The target is a bacterial co-chaperone DjlA N-terminal domain-containing protein.

Target sequence: MEVPMTREDQIQVCKLVAQAIFIDGQLTDNEMQMFDRLLSHFEITPPEKKIIVARNLDDDVSAMAQAIQGEDAKIEALVQLAQAISADGRTTGSERDILLRCAGAMGIPSEKLKEIVAPHMILD

Starting nanobody, numbered sequentially along the chain: QVQLQESGGGLVQAGESLRLSCAASGGTFSINSMGWFRQAPGKEREFVASIFWKSGGTYAMDFVKGRFTISRDNSKNTLYLQMNSLKPEDTAVYYCAATDFIAPIREEDDVDYWGQGTQVTVSS

Modelled complex:
């Protein structure tokens, strides 16, 4: 796979996923494993991990989603979010809302969002 | 500055119980996760369990599940570790840990603040 994604966008994708899975303080082993695989995929270093999991005063997934600039990075973020949300075989209303808000912040229509996440979850 | 002070350690017989406490003071409003590590003689310090401070969600290693329970009292800024059915291999210095990071404590690199440690000795 060719990866035109900038390092900054790779970090932003990881930040968005971290915020989504850690925000409510309830974590499954599957979600933790998904997060660890994401970090490994981008070869995130220990200093970069600290940036990714640092407390952000904004704490706003919409703002984090807007910070992602590359179109491929936006699609990757939505795929990773869908995988993380689906890791334990469930999708809650609040998890669906996070996905919709991120797509909206990225300018991605809901119909395109459904296509992007279809391999990982059912979005009505 | 966050300061952590452990208490409740001591000498006990195998099969008995102990409750460790960790009082947090000094700028504790930013703490997101707290946890316990232990270091047996001649061994590396190892993670035991952690808790998301606000929600109470927990993460624990398999070797202590069913015997140790992590909990907290937000009104007293105090973390607890209830240790039941103690074994000689539980002999260690137990350290309280805390972090501002949004991810849960799972390893030493996740920790911002350490306590001084409290000795637990389990004799047969």
């Amino acid at each position: 796979m060719e990866v035109p994604m900038t390092r900054e966008d790779q970090i932003q994708v990881c930040k968005l996923v971290a915020q989504a899975i850690f925000i409510d303080g309830q974590l499954t082993d599957n979600e933790m494993q998904m997060f660890d695989r994401l970090l490994s995929h981008f070869e995130i270093t220990p200093p970069e991990k600290k940036i990714i999991v640092a407390r952000n005063l904004d704490d706003d997934v919409s703002a984090m989603a807007q910070a992602i600039q590359g179109e491929d990075a936006k699609i990757e973020a939505l795929v990773q979010l869908a995988q993380a949300i689906s890791a334990d075989g469930r999708t809650t209303g609040s998890e669906r809302d996070i996905l919709l808000r991120c797509a909206g912040a990225m300018g991605i229509p809901s119909e395109k969002l459904k296509e992007i996440v279809a391999p990982h979850m059912i979005l009505d | 500055q966050v300061q952590l002070q452990e208490s409740g350690g001591g000498l006990v017989q195998a099969g008995e119980s102990l409750r460790l406490s960790c009082a947090a003071s000094g700028g504790t409003f930013s703490i997101n996760s707290m946890g316990w590590f232990r270091q047996a003689p001649g061994k590396e310090r190892e993670f035991v369990a952690s808790i998301f401070w606000k929600s109470g969600g927990t993460y624990a290693m398999d070797f202590v599940k069913g015997r140790f329970t992590i909990s907290r009292d937000n009104s007293k800024n105090t973390l607890y570790l209830q240790m039941n059915s103690l074994k000689p291999e539980d002999t260690a210095v137990y350290y309280c840990a805390a972090t501002d990071f949004i991810a849960p404590i799972r390893e030493e690199d996740d920790v911002d603040y350490w306590g001084q440690g409290t000795q637990v000795t389990v004799s047969s």

Every structure and outcome here is a computer prediction, untested at the bench.

## Variant 1

We begin with N32W in CDR1 and A103Y in CDR3, and predicted affinity falls sharply. Binder N32 only grazes target R55, while binder A103 fits against target F22 and V53. Tyrosine may be too large for that spot, but the variant cannot be placed reliably and neither mutation is tested alone.

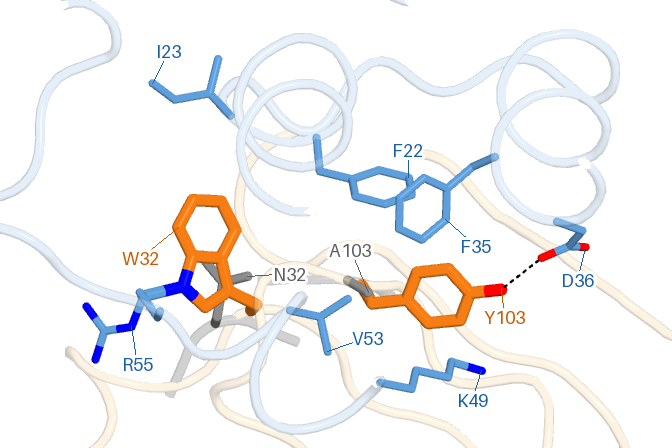
A103Y and N32W near target F22, V53 and R55, with old side chains gray, new ones orange and target residues blue. Here and below, any dashes link polar atoms that lie close in one sampled model; only those that persist from model to model count as bonds in the text.

## Variant 2

With Y59F and R106N, the modelled interface deteriorates badly, leaving no dependable pose. Binder Y59 hardly reaches target D29, whereas binder R106 lies against target M32 and forms a salt bridge with D36. Short, neutral asparagine cannot make that bridge, a plausible cause.

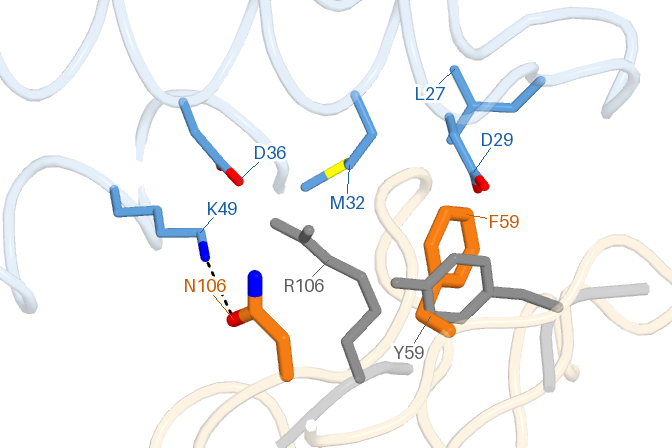
R106N and Y59F beside target D29, M32 and D36.

## Variant 3

D100Q and I102A make the nanobody far less likely to bind, by the model. Binder D100 is peripheral, but I102 nestles among target A18, F22, V53 and R55. Alanine would leave much of that space empty, perhaps explaining why no clear pose emerges.

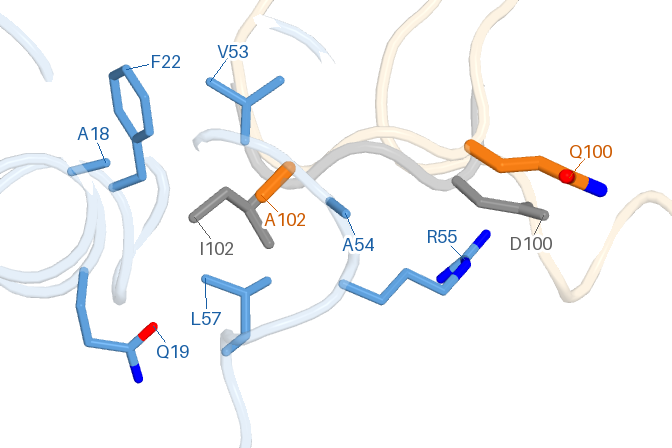
I102A and D100Q with target A18, F22, V53 and R55.

## Variant 4

For R106H with D110R, the predicted effect is strongly negative, and the pose is uncertain. Histidine probably cannot sustain the binder's salt bridge to target D36. Meanwhile, arginine at 110 replaces an acid paired with target K49, potentially turning attraction into repulsion.

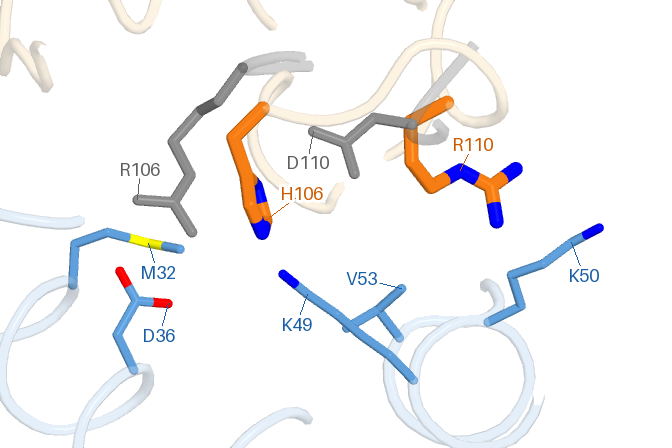
R106H and D110R near target D36, K49 and K50.

## Variant 5

Next come F52Y and G57K in CDR2, and the modelled interaction gets stronger. Binder Y52 keeps the contact with target L27, gives up G25 and adds a hydrogen bond to the F22 backbone. Binder K57 forms a salt bridge with target D29, which glycine cannot do. These gains seem to outweigh a lost hydrogen bond from binder S30 to target R55. This becomes the incumbent, our best design so far.

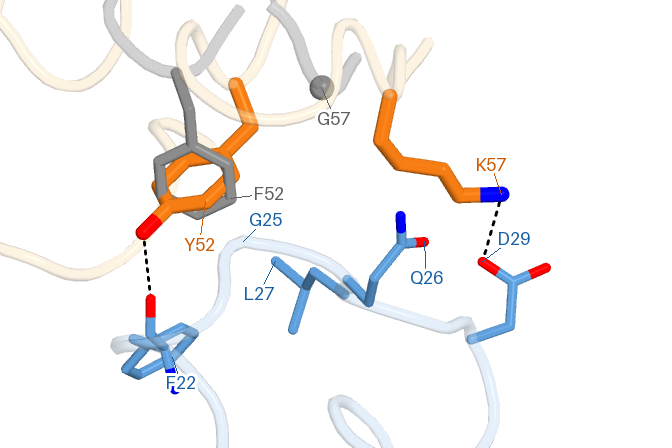
F52Y and G57K with target F22, G25, L27 and D29.

## Variant 6

S30Y, K54L and F101Q together send predicted affinity far below the incumbent's. Binder Y30 gains contact with target R55, but Q101 retains only V53 from phenylalanine's contacts with target K50, V53 and A54. Binder L54 loses lysine's hydrogen bond to the target I23 backbone. That loss may matter, though the three effects cannot be separated.

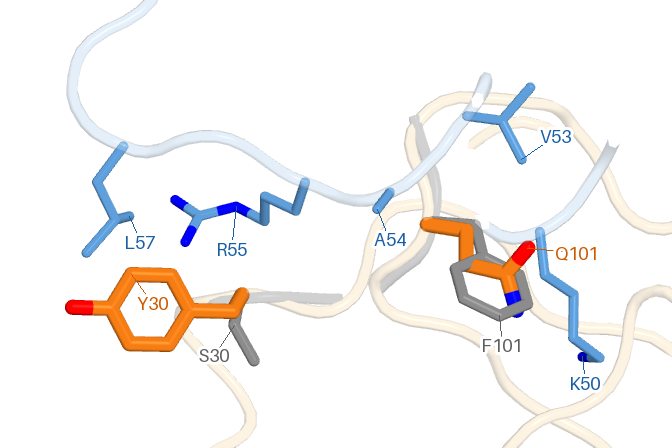
F101Q and S30Y beside target K50, V53, A54 and R55.

## Variant 7

The modelled interface deteriorates severely under Y52P, P104N and D109Y, with no trustworthy pose. Proline at binder position 52 removes the hydroxyl that reaches target F22. Asparagine at 104 brings a polar group to where proline meets hydrophobic target F22, L27 and M32. Either could hurt, while binder D109 has little contact to lose.

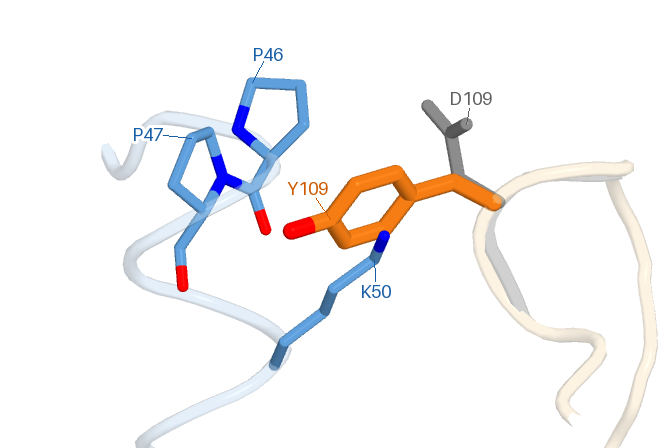
D109Y near target P46 and K50, with the variant laid onto the earlier design's pose.

## Variant 8

With I102P and D110P, the modelled interaction gets much weaker, and placement is again unreliable. Binder I102 shares a backbone hydrogen bond with target V53, and binder D110 pairs with target K49. Proline has neither a backbone NH nor a charge, so both links are at risk.

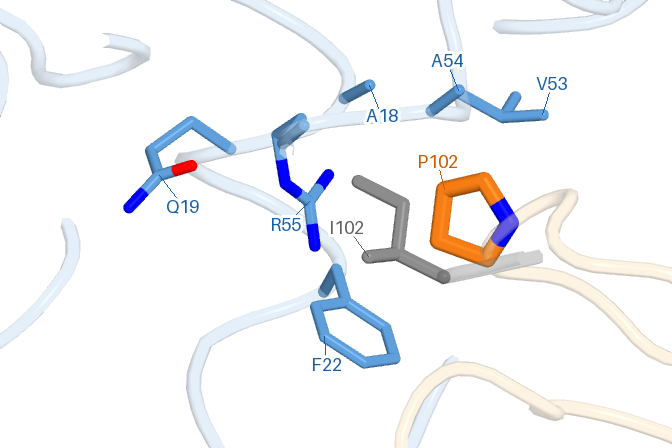
I102P among target A18, F22, V53 and R55.

## Variant 9

The predicted effect of F29S, N32Y and F101G is positive. Binder position 29 stays out of contact, while Y32 rests against target I23 and R55, which asparagine scarcely approaches. Glycine at 101 surrenders most of phenylalanine's contacts, yet binder I102 gains target I23, and binder D109 gains target P46 and a hydrogen bond with K50. Perhaps glycine lets CDR3 settle better. All three mutations enter the incumbent.

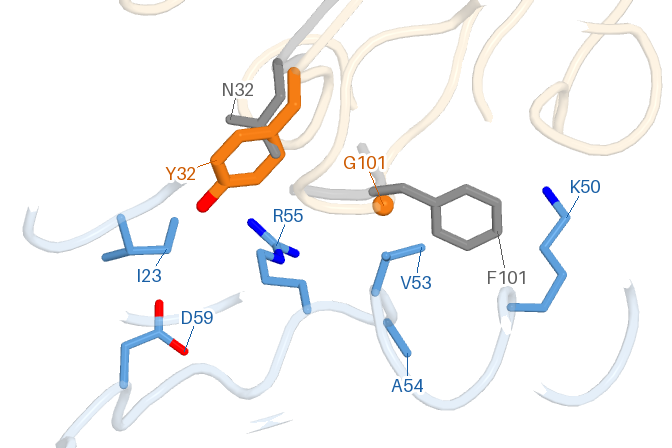
F101G and N32Y with target I23, K50, V53 and R55.

## Variant 10

W53L and S55G leave the nanobody more likely to bind, by the model, and both are carried forward. Neither CDR2 position holds a steady contact before or after, and binder E107 even loses its salt bridge to target K49. The contacts do not explain this gain.

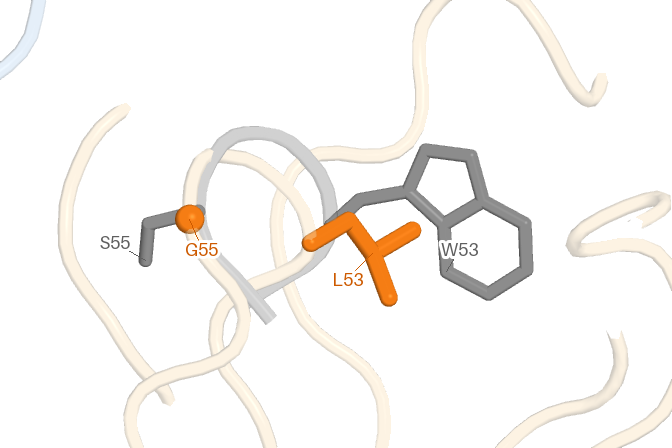
S55G and W53L, with no target residue close enough to draw.

## Variant 11

Now K54S, Y59A and D109N: predicted affinity falls. Binder K54 hydrogen-bonds to the backbone of target F22, I23 and G25, whereas serine bonds to L27 instead. Binder A59 loses only marginal contacts, and N109 adds a bond to the target P46 backbone. Losing the lysine's network, along with binder Y32's hold on target R55, may outweigh that addition.

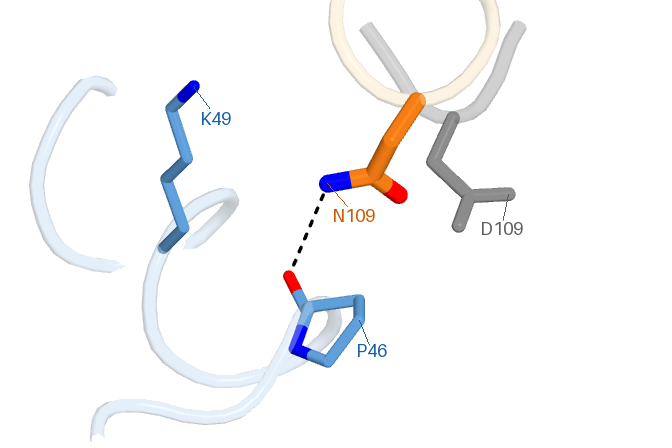
D109N beside target P46 and K49.

## Variant 12

D110N and V111L make the modelled interaction far weaker. Neutral N110 loses the binder's salt bridge to target K49 and its backbone hydrogen bond with K50, and L111 makes no steady contact. Neighbouring binder D109 also lets go, suggesting that the acid at 110 helps anchor this stretch.

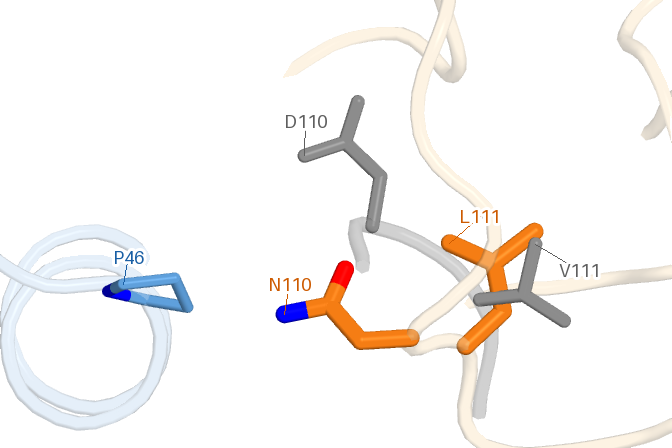
D110N and V111L near target P46, with the old binder laid onto the new pose.

## Variant 13

After K54M and G101W, predicted affinity drops steeply. The nanobody shifts to another pose, with its W101 against target R96, L99, L100 and K114. Methionine cannot reproduce binder K54's hydrogen bonds, and tryptophan may crowd the original site.

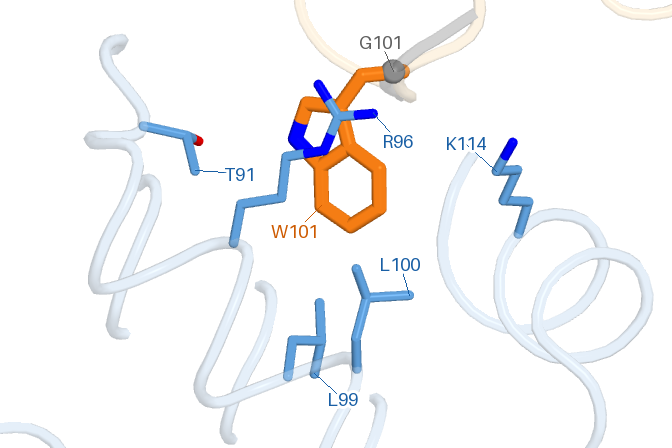
G101W with target R96, L99, L100 and K114, the old binder laid onto the new pose.

## Variant 14

Y52T with D109M has a large negative predicted effect. Binder M109 preserves the contacts with target P46 and K50. The shorter T52, however, bonds to the target G25 backbone instead of F22 and loses L27, while binder Y32 moves off target I23 and R55. This points toward position 52, without isolating it.

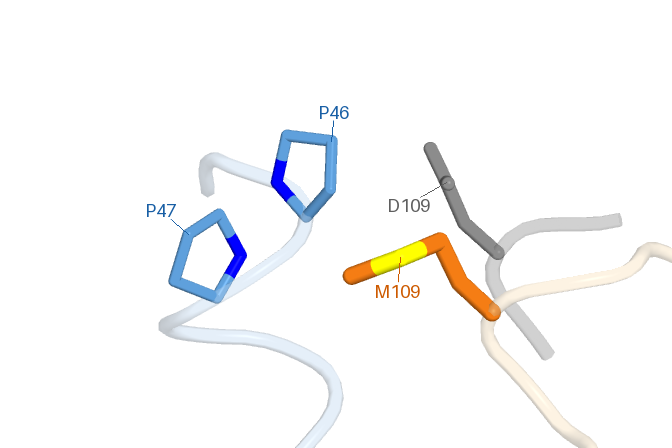
D109M next to target P46 and P47.

## Variant 15

R106K and D110P make binding much less likely, by the model. Binder K106 keeps the salt bridge to target D36 but loses M32, and P110 loses both target K49 and K50. Keeping the charge at 106 is not enough to rescue this pair.

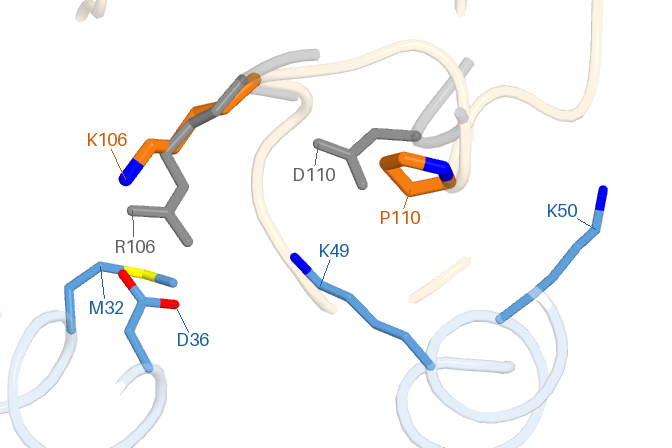
R106K and D110P with target M32, D36, K49 and K50.

## Variant 16

With Y59V and I102P, the modelled interface deteriorates greatly. Binder position 59 remains marginal. Binder P102 still meets target V53, but loses the backbone hydrogen bond to it and the contacts with A18 and F22. Isoleucine probably contributes through both its side chain and its backbone.

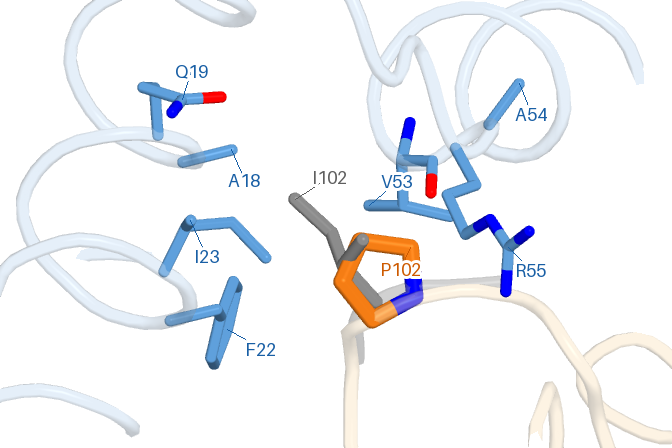
I102P near target A18, F22, I23 and V53.

## What this target wants

The best design is variant 10, carrying F29S, N32Y, F52Y, W53L, S55G, G57K and F101G. Its predicted interface is confident, and its modelled interaction is far stronger than the starting design's.

Final sequence: QVQLQESGGGLVQAGESLRLSCAASGGTSSIYSMGWFRQAPGKEREFVASIYLKGGKTYAMDFVKGRFTISRDNSKNTLYLQMNSLKPEDTAVYYCAATDGIAPIREEDDVDYWGQGTQVTVSS

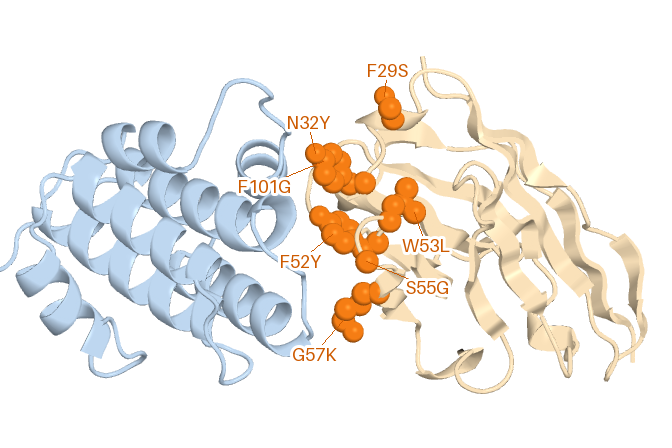
The final complex, target pale blue and binder pale orange, with side chains that differ from the start as orange spheres.

The predictions favor a compact hydrophobic CDR3 centre, with binder I102, A103 and P104 covering the surface around target F22 and V53. Around it, they favor complementary charges: binder K57 for target D29, R106 for target D36, and D110 and D112 for target K49 and K50. Binder tyrosines at 32 and 52 combine ring contacts with hydrogen bonds, to target R55 and the F22 backbone respectively, while binder K54 reaches the backbone at target F22, I23 and G25. Binder position 101 can do without a side chain.

Because mutations always arrive together, individual roles remain inferences. Still, the predictions argue against shrinking binder I102 or making it proline, adding bulk at 103, replacing Y52, K54 or R106, and removing the negative charge at 110.